# Mutations in a minibinder against an Mrr domain protein

The starting design is an 80-residue minibinder that lays its second helix across its target, a restriction endonuclease type IV Mrr domain-containing protein from Bacillota, with its first helix touching alongside. Every structure and every effect on binding described here is computed rather than measured.

Target sequence: MFEASENTCTTAEKGKILEDMACYLFETVPGIQIAERNVMNIYDTEEIDVAIWNNQDVEGLKFLSCLILIECKNWSCPVSSIEVNWFANKVENRGLDFGILIAANGITKGKNEIKRAQSVLLEYLRKRIRIIVIEKEDILALNNSNDMVELIKKKICKLVVNA

Starting design: SERAREMRRLARILRRLLASPVKHAFLHRVVASLLELEIVEDEEAGEEGADFTAEERAELFELVRRARRRADEIEAEAAQ

The predicted pose of the binder on its target:
């Protein structure tokens, strides 16, 4: 079943607000350009929310690859481990090594669901694909573009340390 | 409710930003967007699920509009 987003007008409105905010956040980072938004693959089977081009500026994301996928999940709901896996698979299918999932309410609460989501992240990490999750509280703590860079570094570090 | 607490928190942050002489287009725009998301969510909850009245949501949305206008002004000044 397609989830609660059957309230399509309001869901589309929330999606646009979140994507616009995400694009704004990343465009503040030196060397970042929005490459694509809301693009289908050639098979019309998958949609990419946002792709950013990373010119690897020394003040920006020099330590990451040149193309990064960003997915913005429904603001009102925590993200399931299944949704994390779907995003990670999008990153893998495109031969990319890094993806950013914006999930305001994080991953669905519950010991088993948290463990399943972490297992997915670790499975892809072993394939050298890093997926980080940015939550509402992370966004609220930002004051400038340098804070964006430091947030991403922190998320990568946490991902690796928790492995 | 948790949504109501979050909406009041975000509104408080925006009011503080708007009262401040500090030029932070980044903060104005980001917090305004977060508050707008919560306003839309409260509206979606319908009459029985919403924590705020339509009038209260309109007041919060006016705060969002003010914050975005301020961000636009700051960015325009920086571009000159």
């Amino acid at each position: 079943m397609f989830e609660a987003s059957e309230n399509t007008c309001t869901t589309a409105e929330k999606g646009k607000i979140l994507e616009d905010m995400a694009c704004y956040l990343f465009e503040t980072v030196p060397g970042i350009q929005i490459a694509e938004r809301n693009v289908m693959n050639i098979y019309d089977t998958e949609e990419i929310d946002v792709a950013i081009w990373n010119n690897q500026d020394v003040e920006g994301l020099k330590f990451l690859s040149c193309l990064i996928l960003i997915e913005c999940k429904n603001w009102s709901c925590p993200v399931s481990s299944i949704e994390v896996n779907w995003f990670a698979n999008k990153v893998e299918n495109r031969g990319l090594d890094f993806g950013i999932l914006i999930a305001a309410n994080g991953i669905t609460k519950g010991k088993n669901e948290i463990k399943r989501a972490q297992s997915v992240l670790l499975e892809y990490l072993r394939k050298r694909i890093r997926i980080i999750v940015i939550e509402k509280e992370d966004i609220l703590a930002l004051n400038n573009s340098n804070d964006m860079v430091e947030l991403i570094k922190k998320k990568i570090c946490k991902l690796v340390v928790n492995a | 409710s948790e949504r109501a607490r979050e909406m009041r928190r975000l509104a408080r942050i925006l009011r503080r930003l708007l009262a401040s002489p500090v030029k932070h287009a980044f903060l104005h725009r980001v917090v305004a967007s977060l508050l707008e998301l919560e306003i839309v969510e409260d509206e979606e909850a319908g009459e029985e699920g919403a924590d705020f009245t339509a009038e209260e949501r309109a007041e919060l949305f006016e705060l969002v509009r003010r914050a975005r206008r301020r961000a636009d002004e700051i960015e325009a000044e920086a571009a000159q």

On the binder's second helix, Phe26, Val30, Leu34 and Leu37 cover a largely hydrophobic stretch of the target that includes Ile17, Met21, Tyr24, Leu25, Trp75 and Leu140. Farther along, binder Glu38 hydrogen bonds to target Trp75 and pairs with Lys136, while binder Glu41 and Glu44 pair with target Lys14. From the first helix, Glu6, Arg9 and Leu10 meet the target's Lys136, Glu137 and Leu140.

## Glutamine in place of Glu41

Q: Binder Glu41 forms a salt bridge with target Lys14 and rests against Ser76. What happens when glutamine removes its charge?

A: The mutant scores about level with the starting design, which is retained. Gln41 still touches Ser76 but gives up the salt bridge, suggesting that this charge pair contributes little by itself.

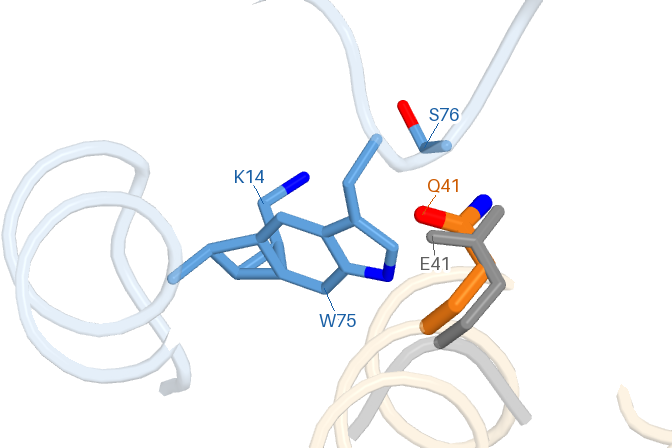
Glutamine (orange) in place of binder Glu41 (gray), with target Lys14, Trp75 and Ser76 in blue. Only one of the repeated predictions is pictured each time, with dashes for its possible hydrogen bonds; the text goes by what most predictions agree on, which may be fewer bonds.

## Lysine in place of Leu27

Q: Binder Leu27, early in the second helix, lies against Asn143 in a target loop. How does lysine fare here?

A: It is predicted to bind far better, and this mutant becomes the best design so far. Lys27 hydrogen bonds to target Asn143 and to the backbone of Leu140 and Leu142. Its amino group probably satisfies oxygen atoms at the end of a target helix, to which leucine can donate nothing.

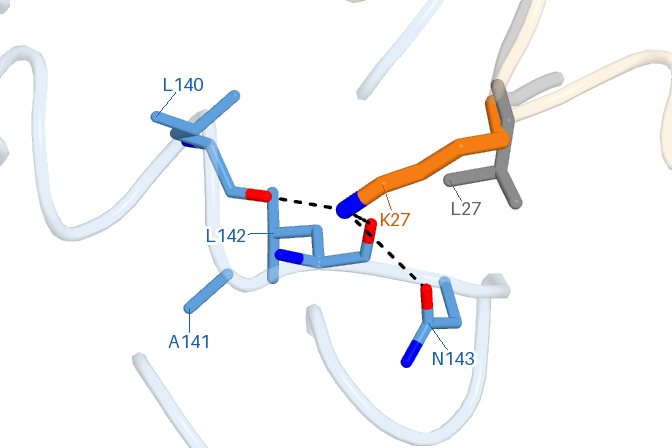
Lysine in place of binder Leu27, with target Leu140, Ala141, Leu142 and Asn143.

## Arginine in place of Leu37

Q: On the second helix, binder Leu37 sits among target Lys14, Ile17, Leu18 and Trp75. What does arginine do in its place?

A: This mutant scores far below the best design so far, so leucine stays. Arg37 only grazes Ile17 and Trp75, and new contacts from binder Glu6 and Leu34 to target Lys136 do not compensate. A charged side chain seems poorly suited to this hydrophobic site.

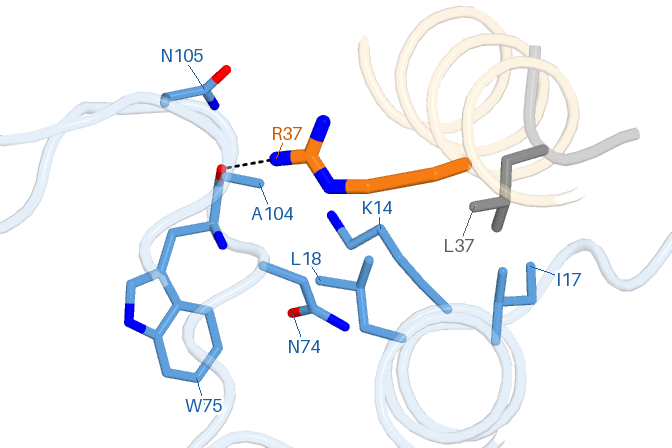
Arginine in place of binder Leu37, with target Lys14, Ile17, Leu18 and Trp75.

## Arginine in place of Phe26

Q: Near the start of the second helix, binder Phe26 nestles among target Tyr24, Leu25, Thr28, Leu142, Asn143 and Asn144. What follows from changing it to arginine?

A: Predicted binding is far worse, and Phe26 is kept. Arg26 touches only Tyr24, and the binder shifts. Its His24 gains a hydrogen bond to the target's Asn143 backbone and its Lys27 meets target Met21, but its Ser33 and Leu34 leave Met21 and its Arg29 leaves Tyr24. The aromatic ring likely anchors this end of the helix.

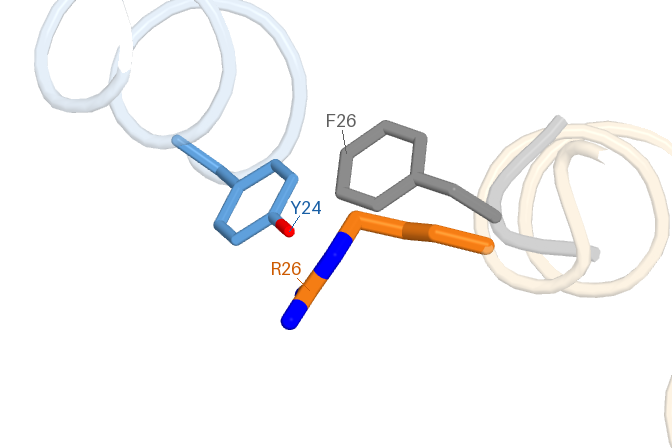
Arginine in place of binder Phe26 near target Tyr24, with the earlier binder overlaid on the new pose.

## Asparagine in place of His24

Q: His24, in the binder loop before the second helix, touches target Asn143. How does asparagine compare?

A: The mutant is predicted to bind better, so Asn24 joins Lys27 in the best design so far. It hydrogen bonds to the backbone of Asn143, which may secure the same target loop that Lys27 holds.

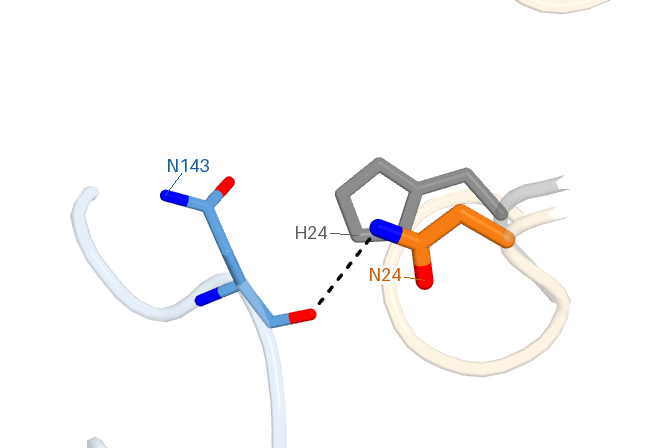
Asparagine in place of binder His24, with target Asn143.

## Valine in place of Leu34

Q: Binder Leu34, midway along the second helix, contacts target Met21, Trp75, Ile139 and Leu140. What is the effect of the smaller valine?

A: Predicted binding is about the same, and leucine remains. Val34 keeps Met21, Trp75 and Leu140 while trading Ile139 for target Lys136. A smaller aliphatic group apparently covers this patch well enough.

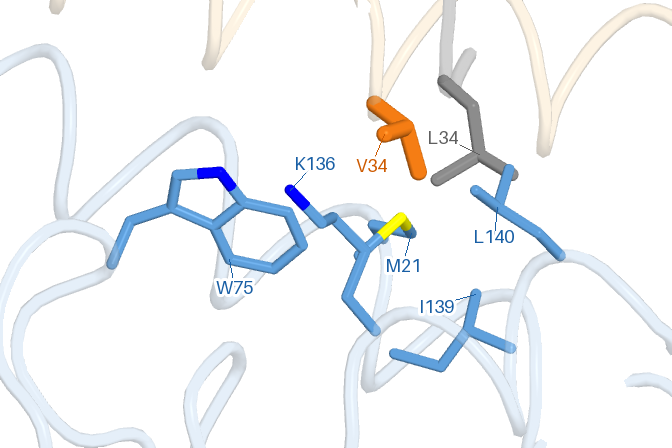
Valine in place of binder Leu34, with target Met21, Trp75, Lys136, Ile139 and Leu140.

## Phenylalanine in place of Leu37

Q: Binder Leu37 fits against target Lys14, Ile17, Leu18 and Trp75. What if it becomes phenylalanine, also hydrophobic but larger?

A: The mutant scores below the best design so far and is set aside. Phe37 retains only Lys14 and Leu18, and binder Glu38 loses its hydrogen bond to target Trp75. Shape appears to matter here as well as hydrophobicity.

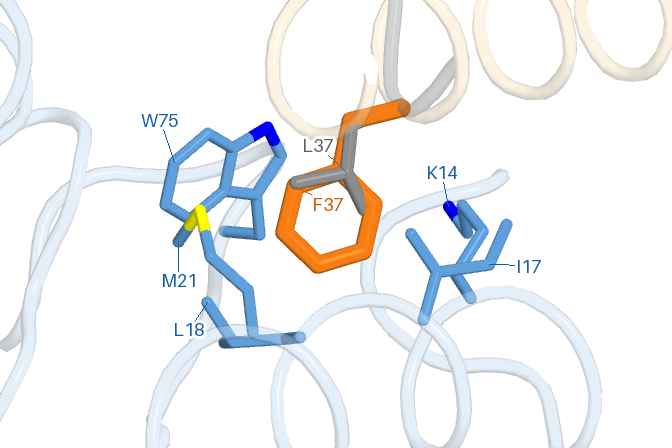
Phenylalanine in place of binder Leu37, with target Lys14, Ile17, Leu18, Met21 and Trp75.

## Phenylalanine in place of Glu6

Q: In the best design so far, Glu6 on the binder's first helix lies near the similarly charged target Glu137. How does phenylalanine fare there?

A: It scores above that design, and Phe6 is carried forward with Asn24 and Lys27. The ring rests on target Lys136 and Leu140. The gain could come from added nonpolar contact, relief of charge repulsion, or both.

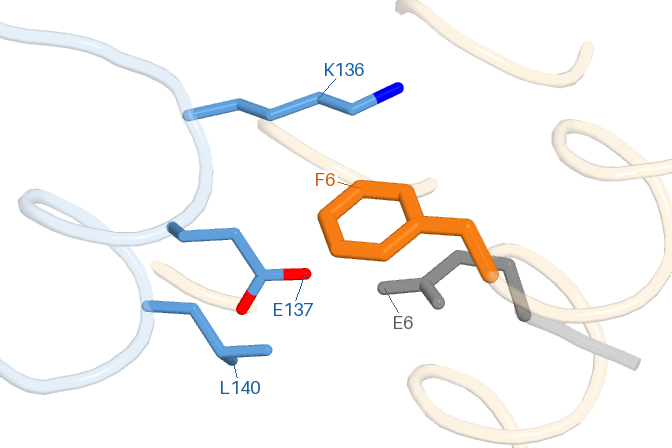
Phenylalanine in place of binder Glu6, with target Lys136, Glu137 and Leu140.

## Lysine in place of Leu37

Q: Binder Leu37 now touches target Met21 as well as Lys14, Ile17, Leu18 and Trp75. What comes of putting lysine here?

A: The mutant is predicted to bind worse, so Leu37 stays. Lys37 instead touches target Ala104 and hydrogen bonds to Asn105. Binder Leu34 and Glu38 lose their contacts with target Trp75, and binder Val30 loses target Tyr24. The new hydrogen bond probably cannot repay the lost packing.

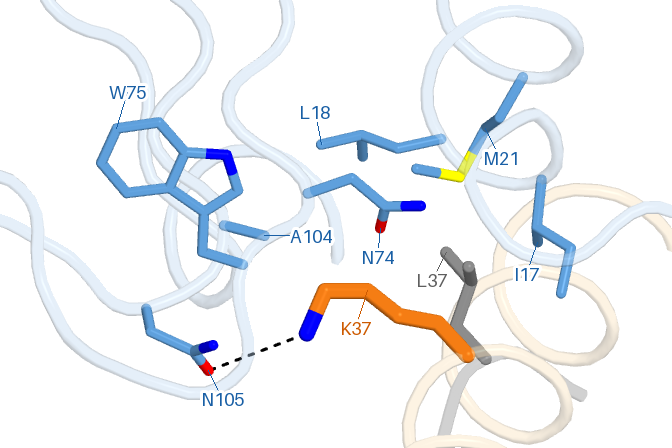
Lysine in place of binder Leu37, with target Ile17, Leu18, Met21, Trp75, Ala104 and Asn105.

## Aspartate in place of Glu41

Q: Binder Glu41 now lies against target Lys14, Trp75 and Ser76, with a salt bridge to Lys14 and a hydrogen bond to the Ser76 backbone. What does shortening it to aspartate do?

A: The two designs score about alike, and glutamate is retained. Asp41 keeps the salt bridge and still touches Ser76, so the lost hydrogen bond and packing seem to count for little.

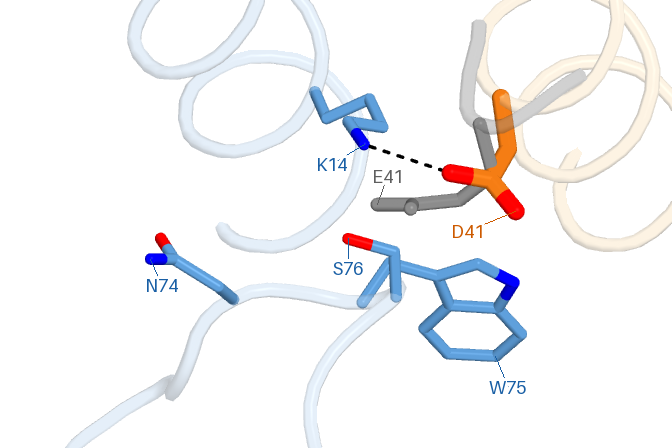
Aspartate in place of binder Glu41, with target Lys14, Asn74, Trp75 and Ser76.

## Tryptophan in place of Leu34

Q: Binder Leu34 is surrounded by target Met21, Trp75, Ile139 and Leu140. How does tryptophan do in this position?

A: It scores far below the best design so far and is dropped. Trp34 keeps Met21 and Ile139 and reaches target Leu18, Ala104 and Lys136, but leaves Trp75 and Leu140. Binder Ile13, Val30 and Glu38 also lose contacts with target Leu140, Ile139 and Trp75, respectively. The bulky ring likely disturbs the fit around it.

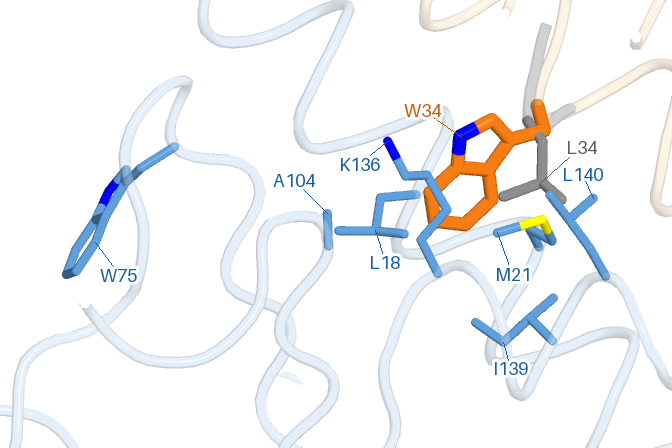
Tryptophan in place of binder Leu34, with target Leu18, Met21, Trp75, Ala104, Lys136, Ile139 and Leu140.

## Arginine in place of Leu34

Q: What if binder Leu34, in the same patch of target Met21, Trp75, Ile139 and Leu140, becomes arginine?

A: The mutant is predicted to bind far worse, and leucine is kept. Arg34 hydrogen bonds to target Asn105 and the Ala104 backbone and touches Ala104 and Lys136. Binder Glu38 loses its links to target Trp75 and Lys136, and binder Val30 loses target Ile139. The charged group presumably favors polar partners, leaving the hydrophobic patch unfilled.

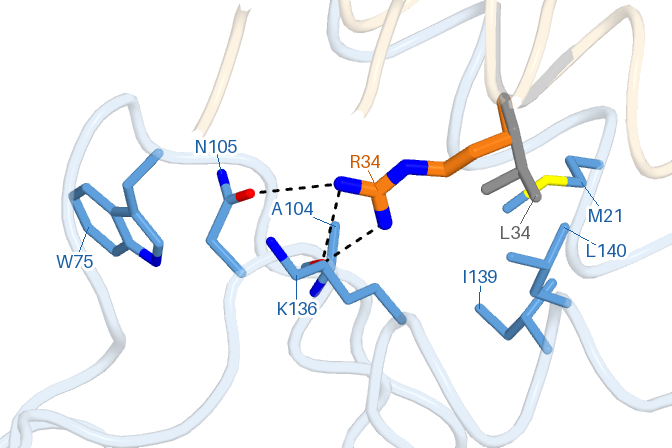
Arginine in place of binder Leu34, with target Met21, Trp75, Ala104, Asn105 and Lys136.

## Phenylalanine in place of Ser33

Q: Ser33, on the binder's second helix, touches target Met21. What does phenylalanine change?

A: Predicted binding is essentially unchanged, and serine stays. Phe33 spans target Asp20, Met21 and Tyr24, while binder Val30 loses Tyr24 and binder Leu34 loses Met21. These gains and losses may cancel.

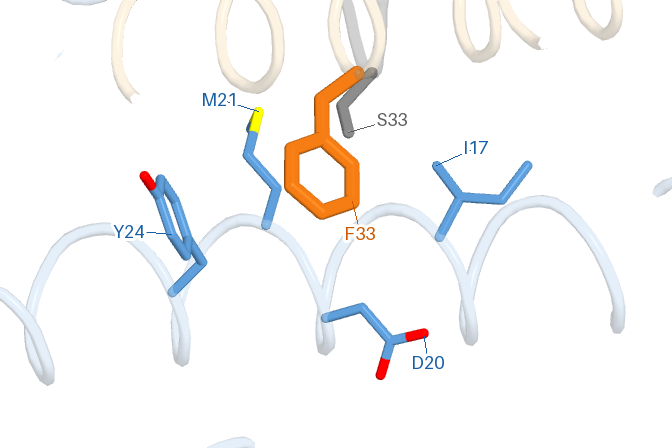
Phenylalanine in place of binder Ser33, with target Ile17, Asp20, Met21 and Tyr24.

## Arginine in place of Glu44

Q: Binder Glu44, late in the second helix, forms a salt bridge with target Lys14. What happens when arginine reverses its charge?

A: The mutant scores about even with the best design so far, which keeps Glu44. Arg44 sits near the positive Lys14 but pairs with target Glu46, which also lies near the negative binder Glu41. With partners of either sign available, this edge appears to accept either charge.

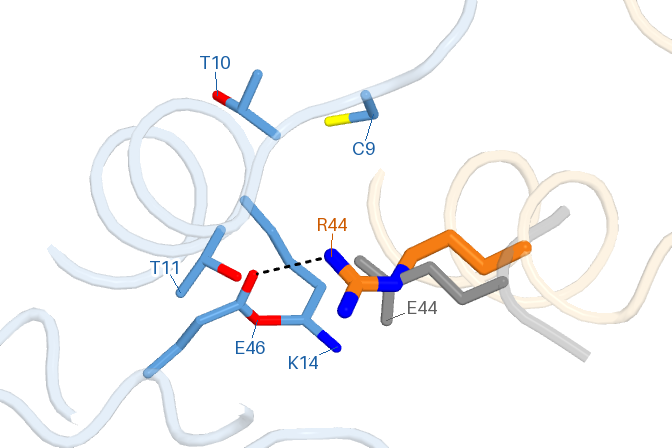
Arginine in place of binder Glu44, with target Thr10, Lys14 and Glu46.

## Glutamate in place of Arg29

Q: Arg29, on the binder's second helix, leans on target Tyr24. How does glutamate compare?

A: It is predicted to bind about equally well, and Arg29 remains. Glu29 also rests on Tyr24, suggesting that this contact depends little on charge.

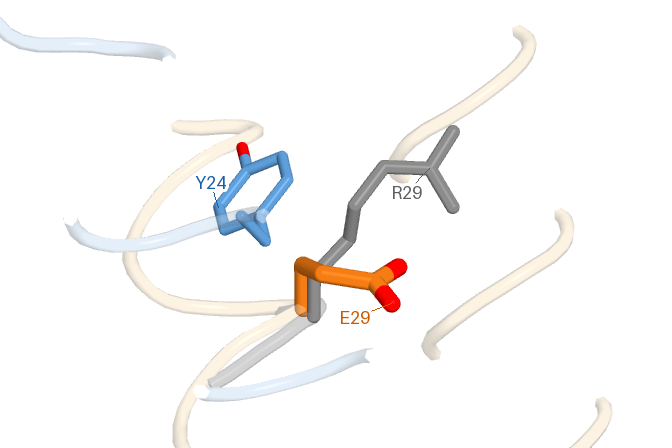
Glutamate in place of binder Arg29, with target Tyr24.

## What the predictions favor

The best design overall has phenylalanine in place of Glu6, asparagine in place of His24 and lysine in place of Leu27. It is predicted to bind far better than the starting design, and its interface is modelled with confidence.

Final design: SERARFMRRLARILRRLLASPVKNAFKHRVVASLLELEIVEDEEAGEEGADFTAEERAELFELVRRARRRADEIEAEAAQ

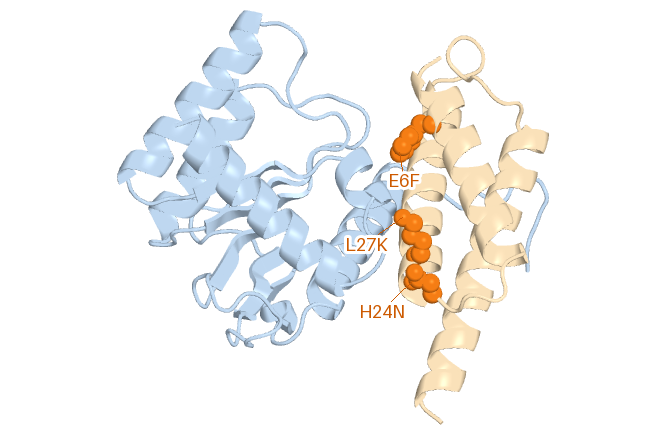
The final complex, with the target in pale blue, the binder in pale orange, and binder Phe6, Asn24 and Lys27 as orange spheres.

The predictions favor a hydrophobic core on the binder's second helix: phenylalanine at 26, leucine or valine at 34, and leucine at 37. Beside it, they favor hydrogen bond donors facing the target's Leu140 to Asn143, with lysine at binder position 27 giving the largest gain and asparagine at 24 adding to it. On the first helix, phenylalanine at 6 suits target Lys136 and Leu140 better than a glutamate near target Glu137. Binder positions 29, 33, 41 and 44 tolerate the mutations tried without a clear gain.

The changes to avoid are positive charges at binder positions 26, 34 and 37 and bulky rings at 34 and 37. All those tried lower predicted binding, and several also break the hydrogen bond from binder Glu38 to target Trp75.